# Reshaping a minibinder against an archaeal ParE toxin

The surface covered by this binder lies on ParE, the toxin of a parDE toxin-antitoxin system from an uncultured archaeon. It includes a loop rich in glycine and proline, strands carrying leucines and charged side chains, and a helical stretch near the C-terminus. The 79-residue minibinder met it mainly through its third and fourth helices.

Target sequence: MVNFEVLIDEDAQKFLDNLPEKNQENVRSKLMLLEEDPFPGPGGNKELLNPKQKKLYRLHISRNYTAFYHIFSEEKTVRILWLGHIGQAHNLYGRFKN

Starting binder: NIIIEKYNEFASAAKKGDPEAKEVGEELKRLLREKLKKPEKEEYVRSFEYFVDNAIKSDGDELEDRLNDQKDFLEDILQ

Computed backbone of the complex, before any changes:
């Protein structure tokens, strides 16, 4: 039984679809771990980035990829807002934090 | 702010791969937990503690990026 449903927003899905098949499989498997526990834990790959009302979380995938997501606890839903290379993440942090 | 100063010390040690990063990280976690004892802050403190433990195992651009984000987060939760 999973605790959360992971929904991948359109932009994140497009990025995922354009990866080589092996990389897609790895990224998908890491995203699916959020179904069981989307909160930061001992593995250290999930971080809370914004303590404001709509909390923003970050998932590190391998050494190259990052996902930003929200958790909707009442709906038991995790929404993946963005997925991309870590270098591209620098440009988007301000959009989500501001 | 003593916690921010300790964080900068932690960040510098972690980026260099300095073995003292672990000891500095432990002191940083202790200071933060003492400062932020409220139940509503517990998630923030735990998240930060997990980051500190993991950052010691990270390097390169990933580490630098995470250290920048977590400094901003730390500043926000200390207000």
């Amino acid at each position: 039984m999973v605790n959360f449903e992971v929904l991948i927003d359109e932009d994140a899905q497009k990025f995922l679809d354009n990866l080589p098949e092996k990389n897609q499989e790895n990224v998908r498997s890491k995203l699916m771990l959020l179904e069981e526990d989307p909160f930061p834990g001992p593995g250290g790959n999930k971080e809370l980035l914004n303590p404001k009302q709509k909390k923003l979380y970050r998932l590190h995938i391998s050494r190259n990829y990052t996902a930003f997501y929200h958790i909707f606890s009442e709906e038991k839903t995790v929404r993946i807002l963005w997925l991309g290379h870590i270098g591209q993440a620098h440009n988007l942090y301000g959009r989500f934090k501001n | 702010n003593i916690i921010i100063e300790k964080y900068n010390e932690f960040a510098s040690a972690a980026k260099k791969g300095d073995p003292e990063a672990k000891e500095v990280g432990e002191e940083l976690k202790r200071l933060l937990r003492e400062k932020l004892k409220k139940p509503e802050k517990e998630e923030y403190v735990r998240s930060f503690e997990y980051f500190v433990d993991n950052a010691i195992k990270s390097d390169g651009d990933e580490l630098e990026d995470r250290l920048n984000d977590q400094k901003d987060f730390l500043e926000d939760i200390l207000q």

None of these binders was made or assayed, and all structures and outcomes were computed. Every edit was to the binder, and each mutant was compared with the baseline, the best design up to that point.

## Aspartate 69 to glutamate, aspartate 72 to isoleucine, phenylalanine 73 to tryptophan

This mutant was predicted to bind far better than the starting design. All three edits lay on helix 4. Phe73 had rested on the target's Leu48, Leu49 and Pro51, whereas tryptophan reached its Leu49, Asn50, Leu56, Tyr93, Phe96 and Lys97. Ile72 packed on target Tyr93, where aspartate had only grazed Lys97. Glu69 lay against target Arg58 but lost aspartate's salt bridge there and its contacts with Leu49 and Tyr93.

Burying more nonpolar surface probably outweighed the lost polar bonds, although no edit was isolated. All three entered the baseline.

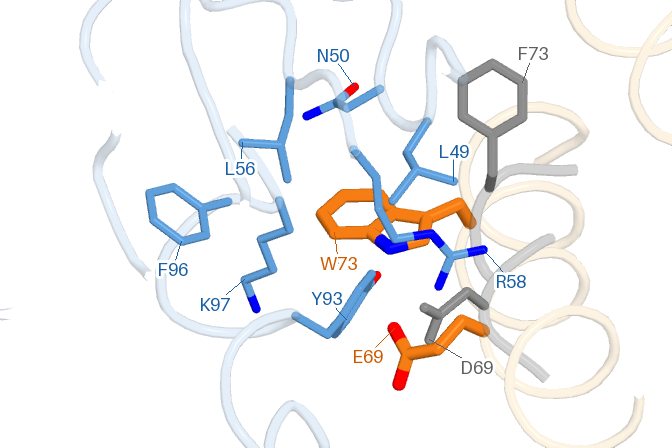
Phenylalanine 73 to tryptophan and aspartate 69 to glutamate near target Leu49, Arg58, Tyr93 and Phe96, with the old binder laid onto the new pose (old side chains gray, new orange, target blue). In every panel, a dashed line is a polar contact in that particular model; only those that persist from model to model count as bonds in the text.

## Tyrosine 44 to methionine, aspartate 65 to serine, isoleucine 77 to phenylalanine

A far poorer predicted binder resulted, with no reliable placement on the target. In the baseline, Tyr44 on helix 3 and Ile77 on helix 4 both touched target Pro51, while Asp65 hydrogen-bonded to the backbone of target Gly87. Changing both proline partners may have spoiled the fit.

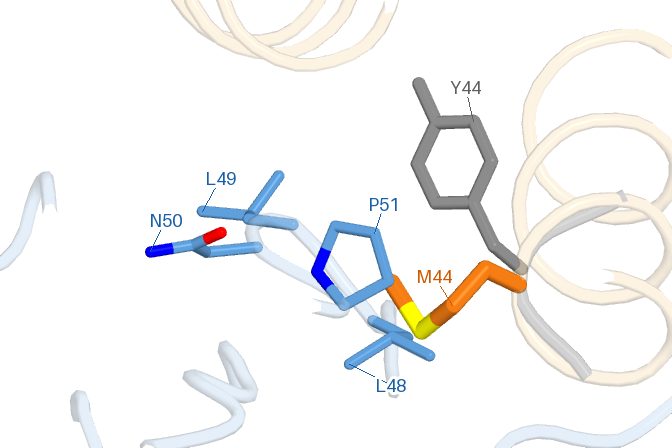
Tyrosine 44 to methionine, laid onto the baseline pose near target Leu48 and Pro51.

## Glutamate 69 to tyrosine

The mutant was expected to be a much weaker binder. Tyrosine kept the contact with target Arg58, added packing on Tyr93 and hydrogen-bonded to the Ala89 backbone. However, the binder's Trp73 lost target Leu56 and Tyr93, suggesting that the new ring crowded a valuable neighbor.

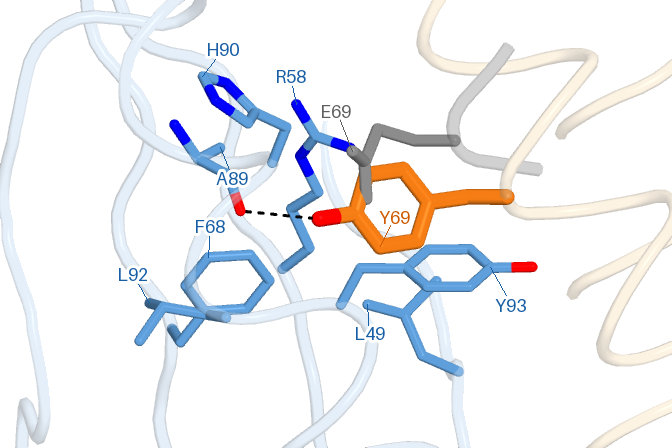
Glutamate 69 to tyrosine among target Arg58, Ala89 and Tyr93.

## Glutamate 62 to tyrosine

This edit gave a better predicted binder and was carried forward. Glu62, on helix 4, had formed a salt bridge with target Arg63. Tyrosine gave that up but packed on both Arg63 and Ile86. Covering both with a ring was apparently worth more than the charge pair.

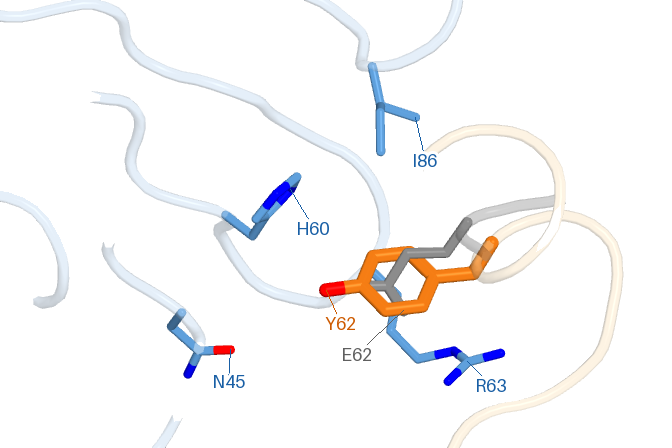
Glutamate 62 to tyrosine beside target Arg63 and Ile86.

## Glutamate 20 to arginine, leucine 36 to alanine, lysine 41 to leucine

The mutant was predicted to bind about as well as the baseline and was not kept. Leu41, on helix 3, settled against target Pro51, which lysine had only brushed. Position 20 in helix 2 and position 36 in a loop had no lasting target contact before or after.

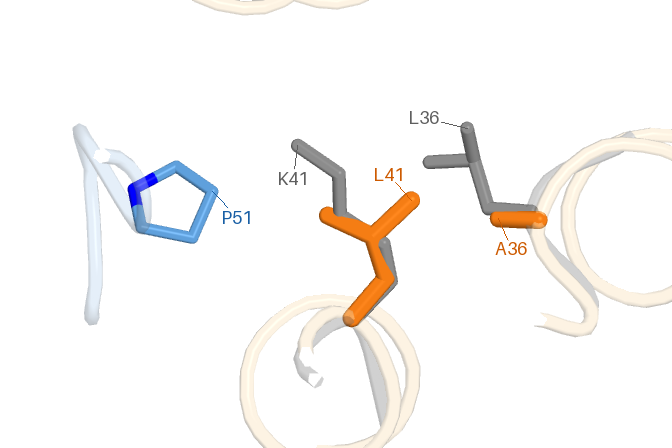
Lysine 41 to leucine and leucine 36 to alanine, shown with target Pro51.

## Tyrosine 50 to lysine, asparagine 54 to serine, aspartate 76 to tryptophan

This combination was predicted to bind far worse, and its position on the target was uncertain. On helix 3, Tyr50 had covered the target's Pro40, Gly41 and Pro42, and Asn54 had bonded to the Pro42 backbone. Asp76, on helix 4, had bonded to target Lys52 and Tyr93. Losing the ring, the amide or the charge could each have mattered.

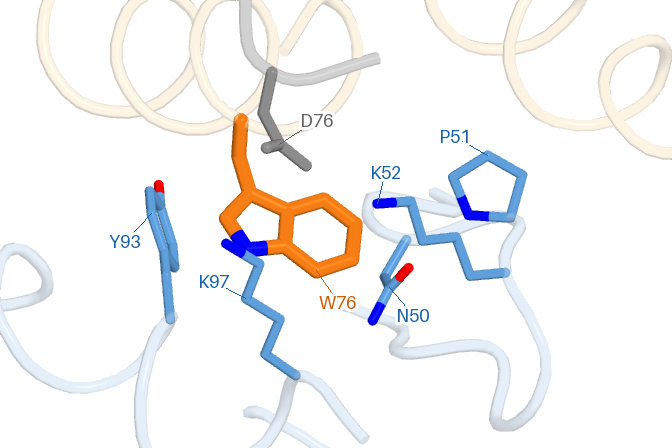
Aspartate 76 to tryptophan near target Lys52, Tyr93 and Lys97.

## Serine 47 to glycine, tyrosine 62 to isoleucine, isoleucine 72 to leucine

The result was a much poorer predicted binder with no dependable pose. The binder's Ser47 had hydrogen-bonded to the backbone of target Leu48. Glycine lacks that hydroxyl and tends to loosen helices. The other edits reshaped side chains that had packed on target Arg63, Ile86 and Tyr93, so the cause remained open.

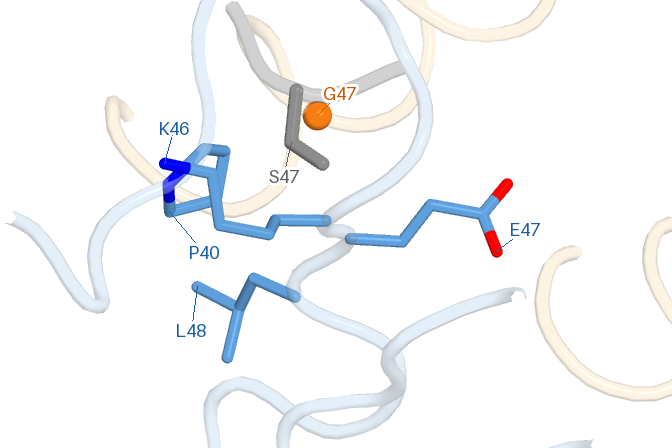
Serine 47 to glycine, laid onto the baseline pose near target Pro40 and Leu48.

## Tyrosine 44 to leucine, glutamate 69 to aspartate, glutamine 70 to methionine

Together these were expected to make a far weaker binder, and no convincing complex emerged. Tyr44 had spanned target Leu48, Leu49 and Pro51, Glu69 had by now formed a salt bridge with target Arg58, and Gln70 had made only glancing contacts. The shorter side chains at 44 and 69 may have fallen short of their partners.

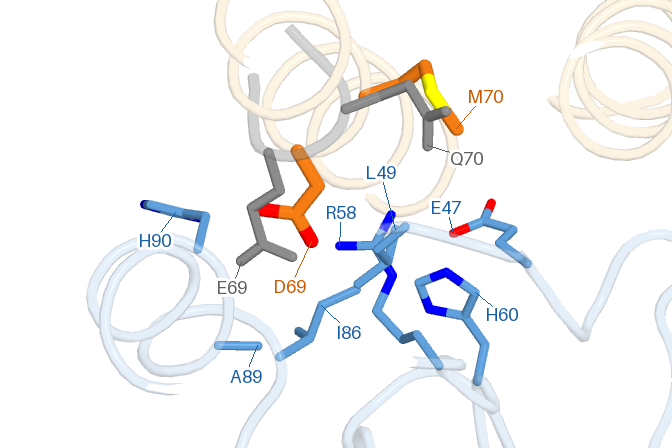
Glutamate 69 to aspartate and glutamine 70 to methionine near target Glu47, Leu49 and Arg58.

## Leucine 36 to alanine

Alone, this edit was predicted to bind worse. Neither side chain held a target contact, so the interface offered no explanation. Leucine may have supported the binder's own fold, with the accompanying edits masking its loss earlier.

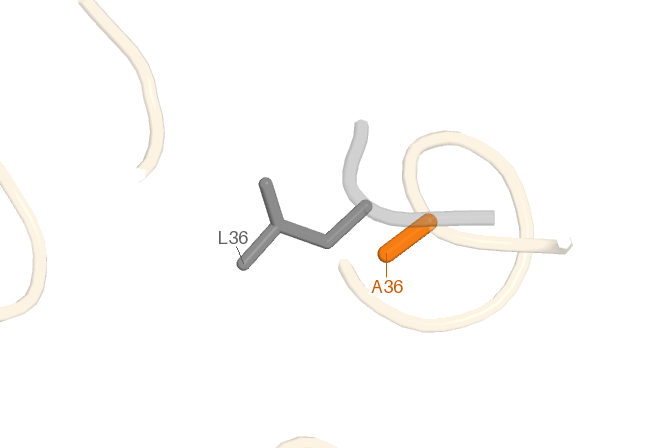
Leucine 36 to alanine, with no target residue close enough to draw.

## Tyrosine 7 to phenylalanine, glutamate 20 to arginine, tyrosine 50 to tryptophan

This mutant was expected to be a stronger binder and became the baseline. Positions 7 and 20, in the first two helices, stayed clear of the target. Trp50 covered target Pro40, Gly41 and Pro42 as tyrosine had, and its broader ring plausibly suited a loop with so much exposed backbone.

Elsewhere, Glu69 gained contacts with target Leu49 and Tyr93 but came near the like-charged Glu47, while Asp76 let go of Tyr93. The improvement could not be assigned to one edit.

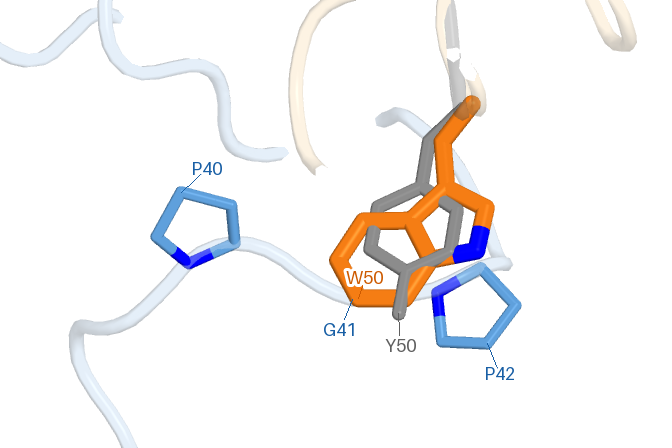
Tyrosine 50 to tryptophan against target Pro40, Gly41 and Pro42.

## Glutamate 43 to aspartate, glutamate 69 to methionine, aspartate 76 to leucine

An equally good predicted binder, more or less, came of these edits, and the baseline stood. Asp43, on helix 3, kept the salt bridge to target Lys55 but lost Tyr57. Met69 exchanged polar bonds for packing on target Leu49, Arg58, Ala89 and His90, while the binder's Asp65 paired with Arg58. Leu76 traded its predecessor's salt bridge with target Lys52 for packing on Tyr93. Gains and losses seemed to cancel.

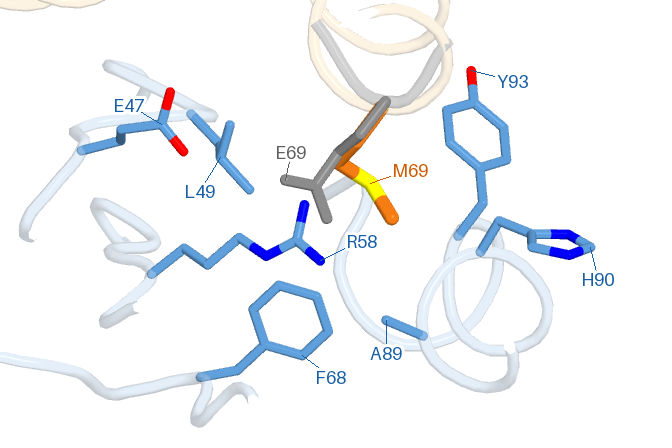
Glutamate 69 to methionine among target Leu49, Arg58, Ala89 and His90.

## Tyrosine 44 to threonine

The mutant was predicted to bind much worse. Tyrosine had lain across target Leu48, Leu49 and Pro51, but threonine only skimmed Leu48 and Pro51. The patch appeared to need a large side chain.

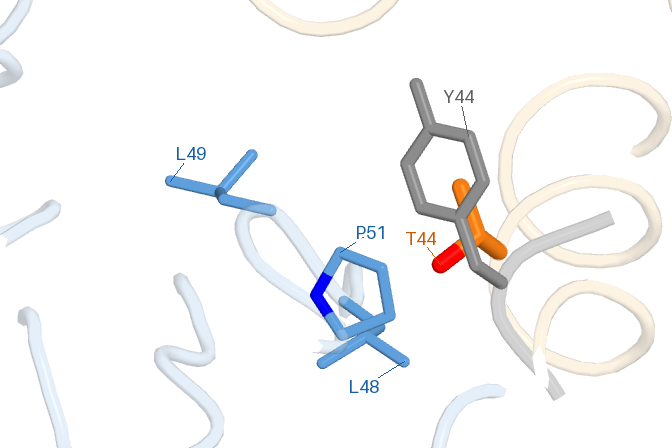
Tyrosine 44 to threonine beside target Leu48, Leu49 and Pro51.

## Tyrosine 44 to aspartate

Aspartate made a far poorer predicted binder, which could not be placed with confidence. A short, charged group was probably ill suited to this nonpolar patch. Methionine and leucine had also fared badly here, though alongside other edits, hinting that the ring itself mattered.

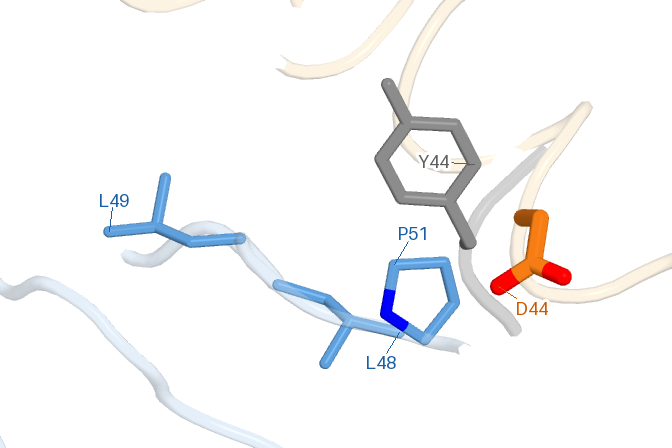
Tyrosine 44 to aspartate near target Leu48, Leu49 and Pro51.

## Tyrosine 44 to threonine, arginine 66 to tyrosine, tryptophan 73 to aspartate

This mutant was expected to be a far weaker binder and had no trustworthy pose. Thr44 had already been costly alone. The other edits removed Arg66's bonds to target Gly44, Glu47 and His60, and put a charge where Trp73 had nestled among largely nonpolar residues.

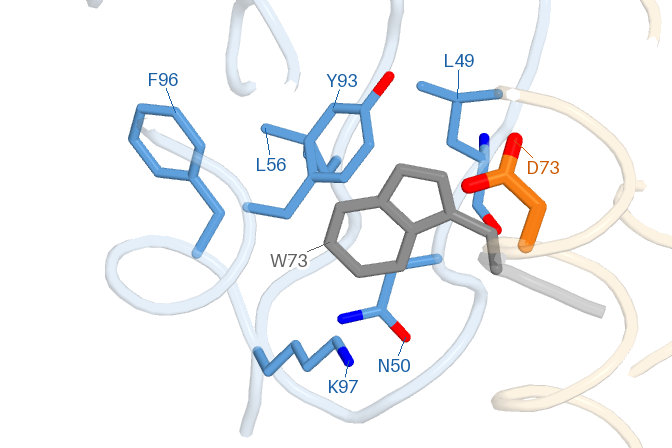
Tryptophan 73 to aspartate, laid onto the baseline pose among target Leu49, Leu56, Tyr93 and Phe96.

## Tryptophan 50 to tyrosine, asparagine 54 to glutamate, tryptophan 73 to phenylalanine

The trio was predicted to bind far worse, again without a settled pose. Both tryptophans reverted to smaller rings, and glutamate could not donate Asn54's hydrogen bond to the target's Pro42 backbone. The starting design had docked with those smaller rings, so ring size alone probably did not explain the lost pose.

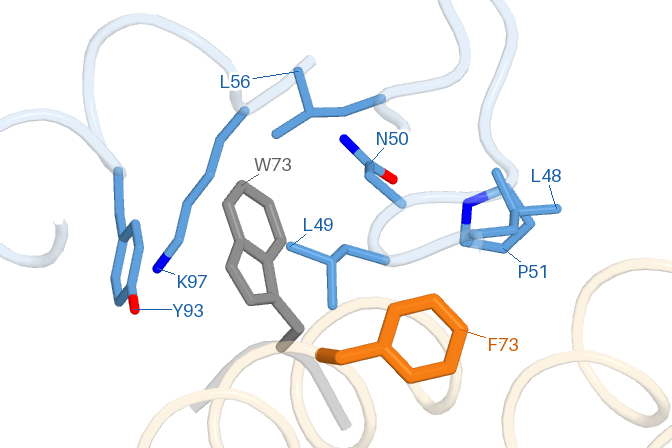
Tryptophan 73 to phenylalanine, laid onto the baseline pose near target Leu49, Leu56 and Tyr93.

## Arginine 66 to isoleucine

Isoleucine gave a poorer predicted binder. It still packed on target His60 but lost arginine's salt bridge to Glu47 and hydrogen bonds to His60 and the Gly44 backbone. This polar site seemed to reward a long, positive hydrogen-bond donor on helix 4.

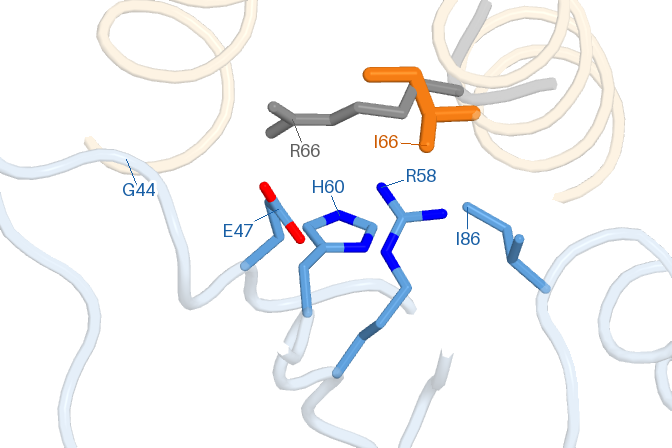
Arginine 66 to isoleucine near target Gly44, Glu47 and His60.

## Glutamate 43 to valine

With valine, the mutant was expected to be a much weaker binder. Packing on target Leu48 survived, but the Lys55 salt bridge and the Tyr57 contacts disappeared. Since the earlier Asp43 mutant had lost Tyr57 without a net penalty, the negative charge was likely the more important feature.

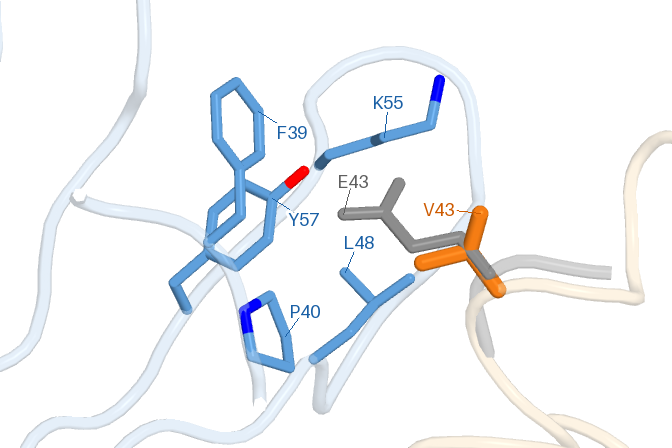
Glutamate 43 to valine near target Leu48, Lys55 and Tyr57.

## Tyrosine 62 to aspartate, arginine 66 to histidine, glutamate 69 to tryptophan

This mutant was predicted to bind far worse. Asp62 left target Arg63 and bonded to His60. His66 hydrogen-bonded to target Glu47 and Arg58 but lost arginine's salt bridge. Trp69 packed on target Phe68, Ala89, His90 and Leu92, giving up glutamate's bonds to Arg58 and Tyr93. The new contacts apparently failed to replace the old.

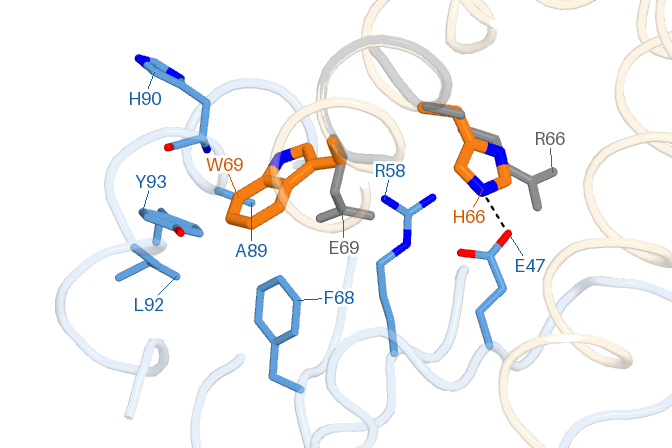
Glutamate 69 to tryptophan and arginine 66 to histidine near target Glu47, Arg58, Phe68 and His90.

## The final design

The best design carried Phe7, Arg20, Trp50, Tyr62, Glu69, Ile72 and Trp73. It was predicted to bind far better than the start, with a confidently modelled interface.

Final binder: NIIIEKFNEFASAAKKGDPRAKEVGEELKRLLREKLKKPEKEEYVRSFEWFVDNAIKSDGDYLEDRLNEQKIWLEDILQ

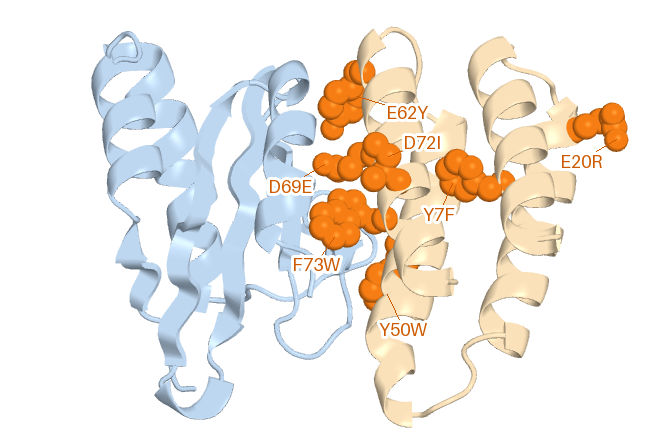
The final complex, with the target pale blue, the binder pale orange and side chains that differ from the start as orange spheres.

## What the target wants

The predictions favored aromatic side chains on the binder: Tyr44 over target Leu48, Leu49 and Pro51, and Tyr62 against target Arg63 and Ile86. They also favored designs with Trp50 on the target's glycine and proline loop and Trp73 reaching its Leu56, Tyr93 and Phe96, with Ile72 alongside, though these arrived with other edits.

Among polar contacts, they favored an acid at binder position 43 for target Lys55 and arginine at 66 for target Glu47 and His60. The best design also kept the backbone hydrogen bonds made by its Ser47 and Asn54. Position 69 suited a flexible side chain such as glutamate, or perhaps methionine.

The predictions argued against bulky rings at 69, small side chains at 44, nonpolar replacements at 43 or 66, and trimming the binder's Leu36, even though it lay away from the target.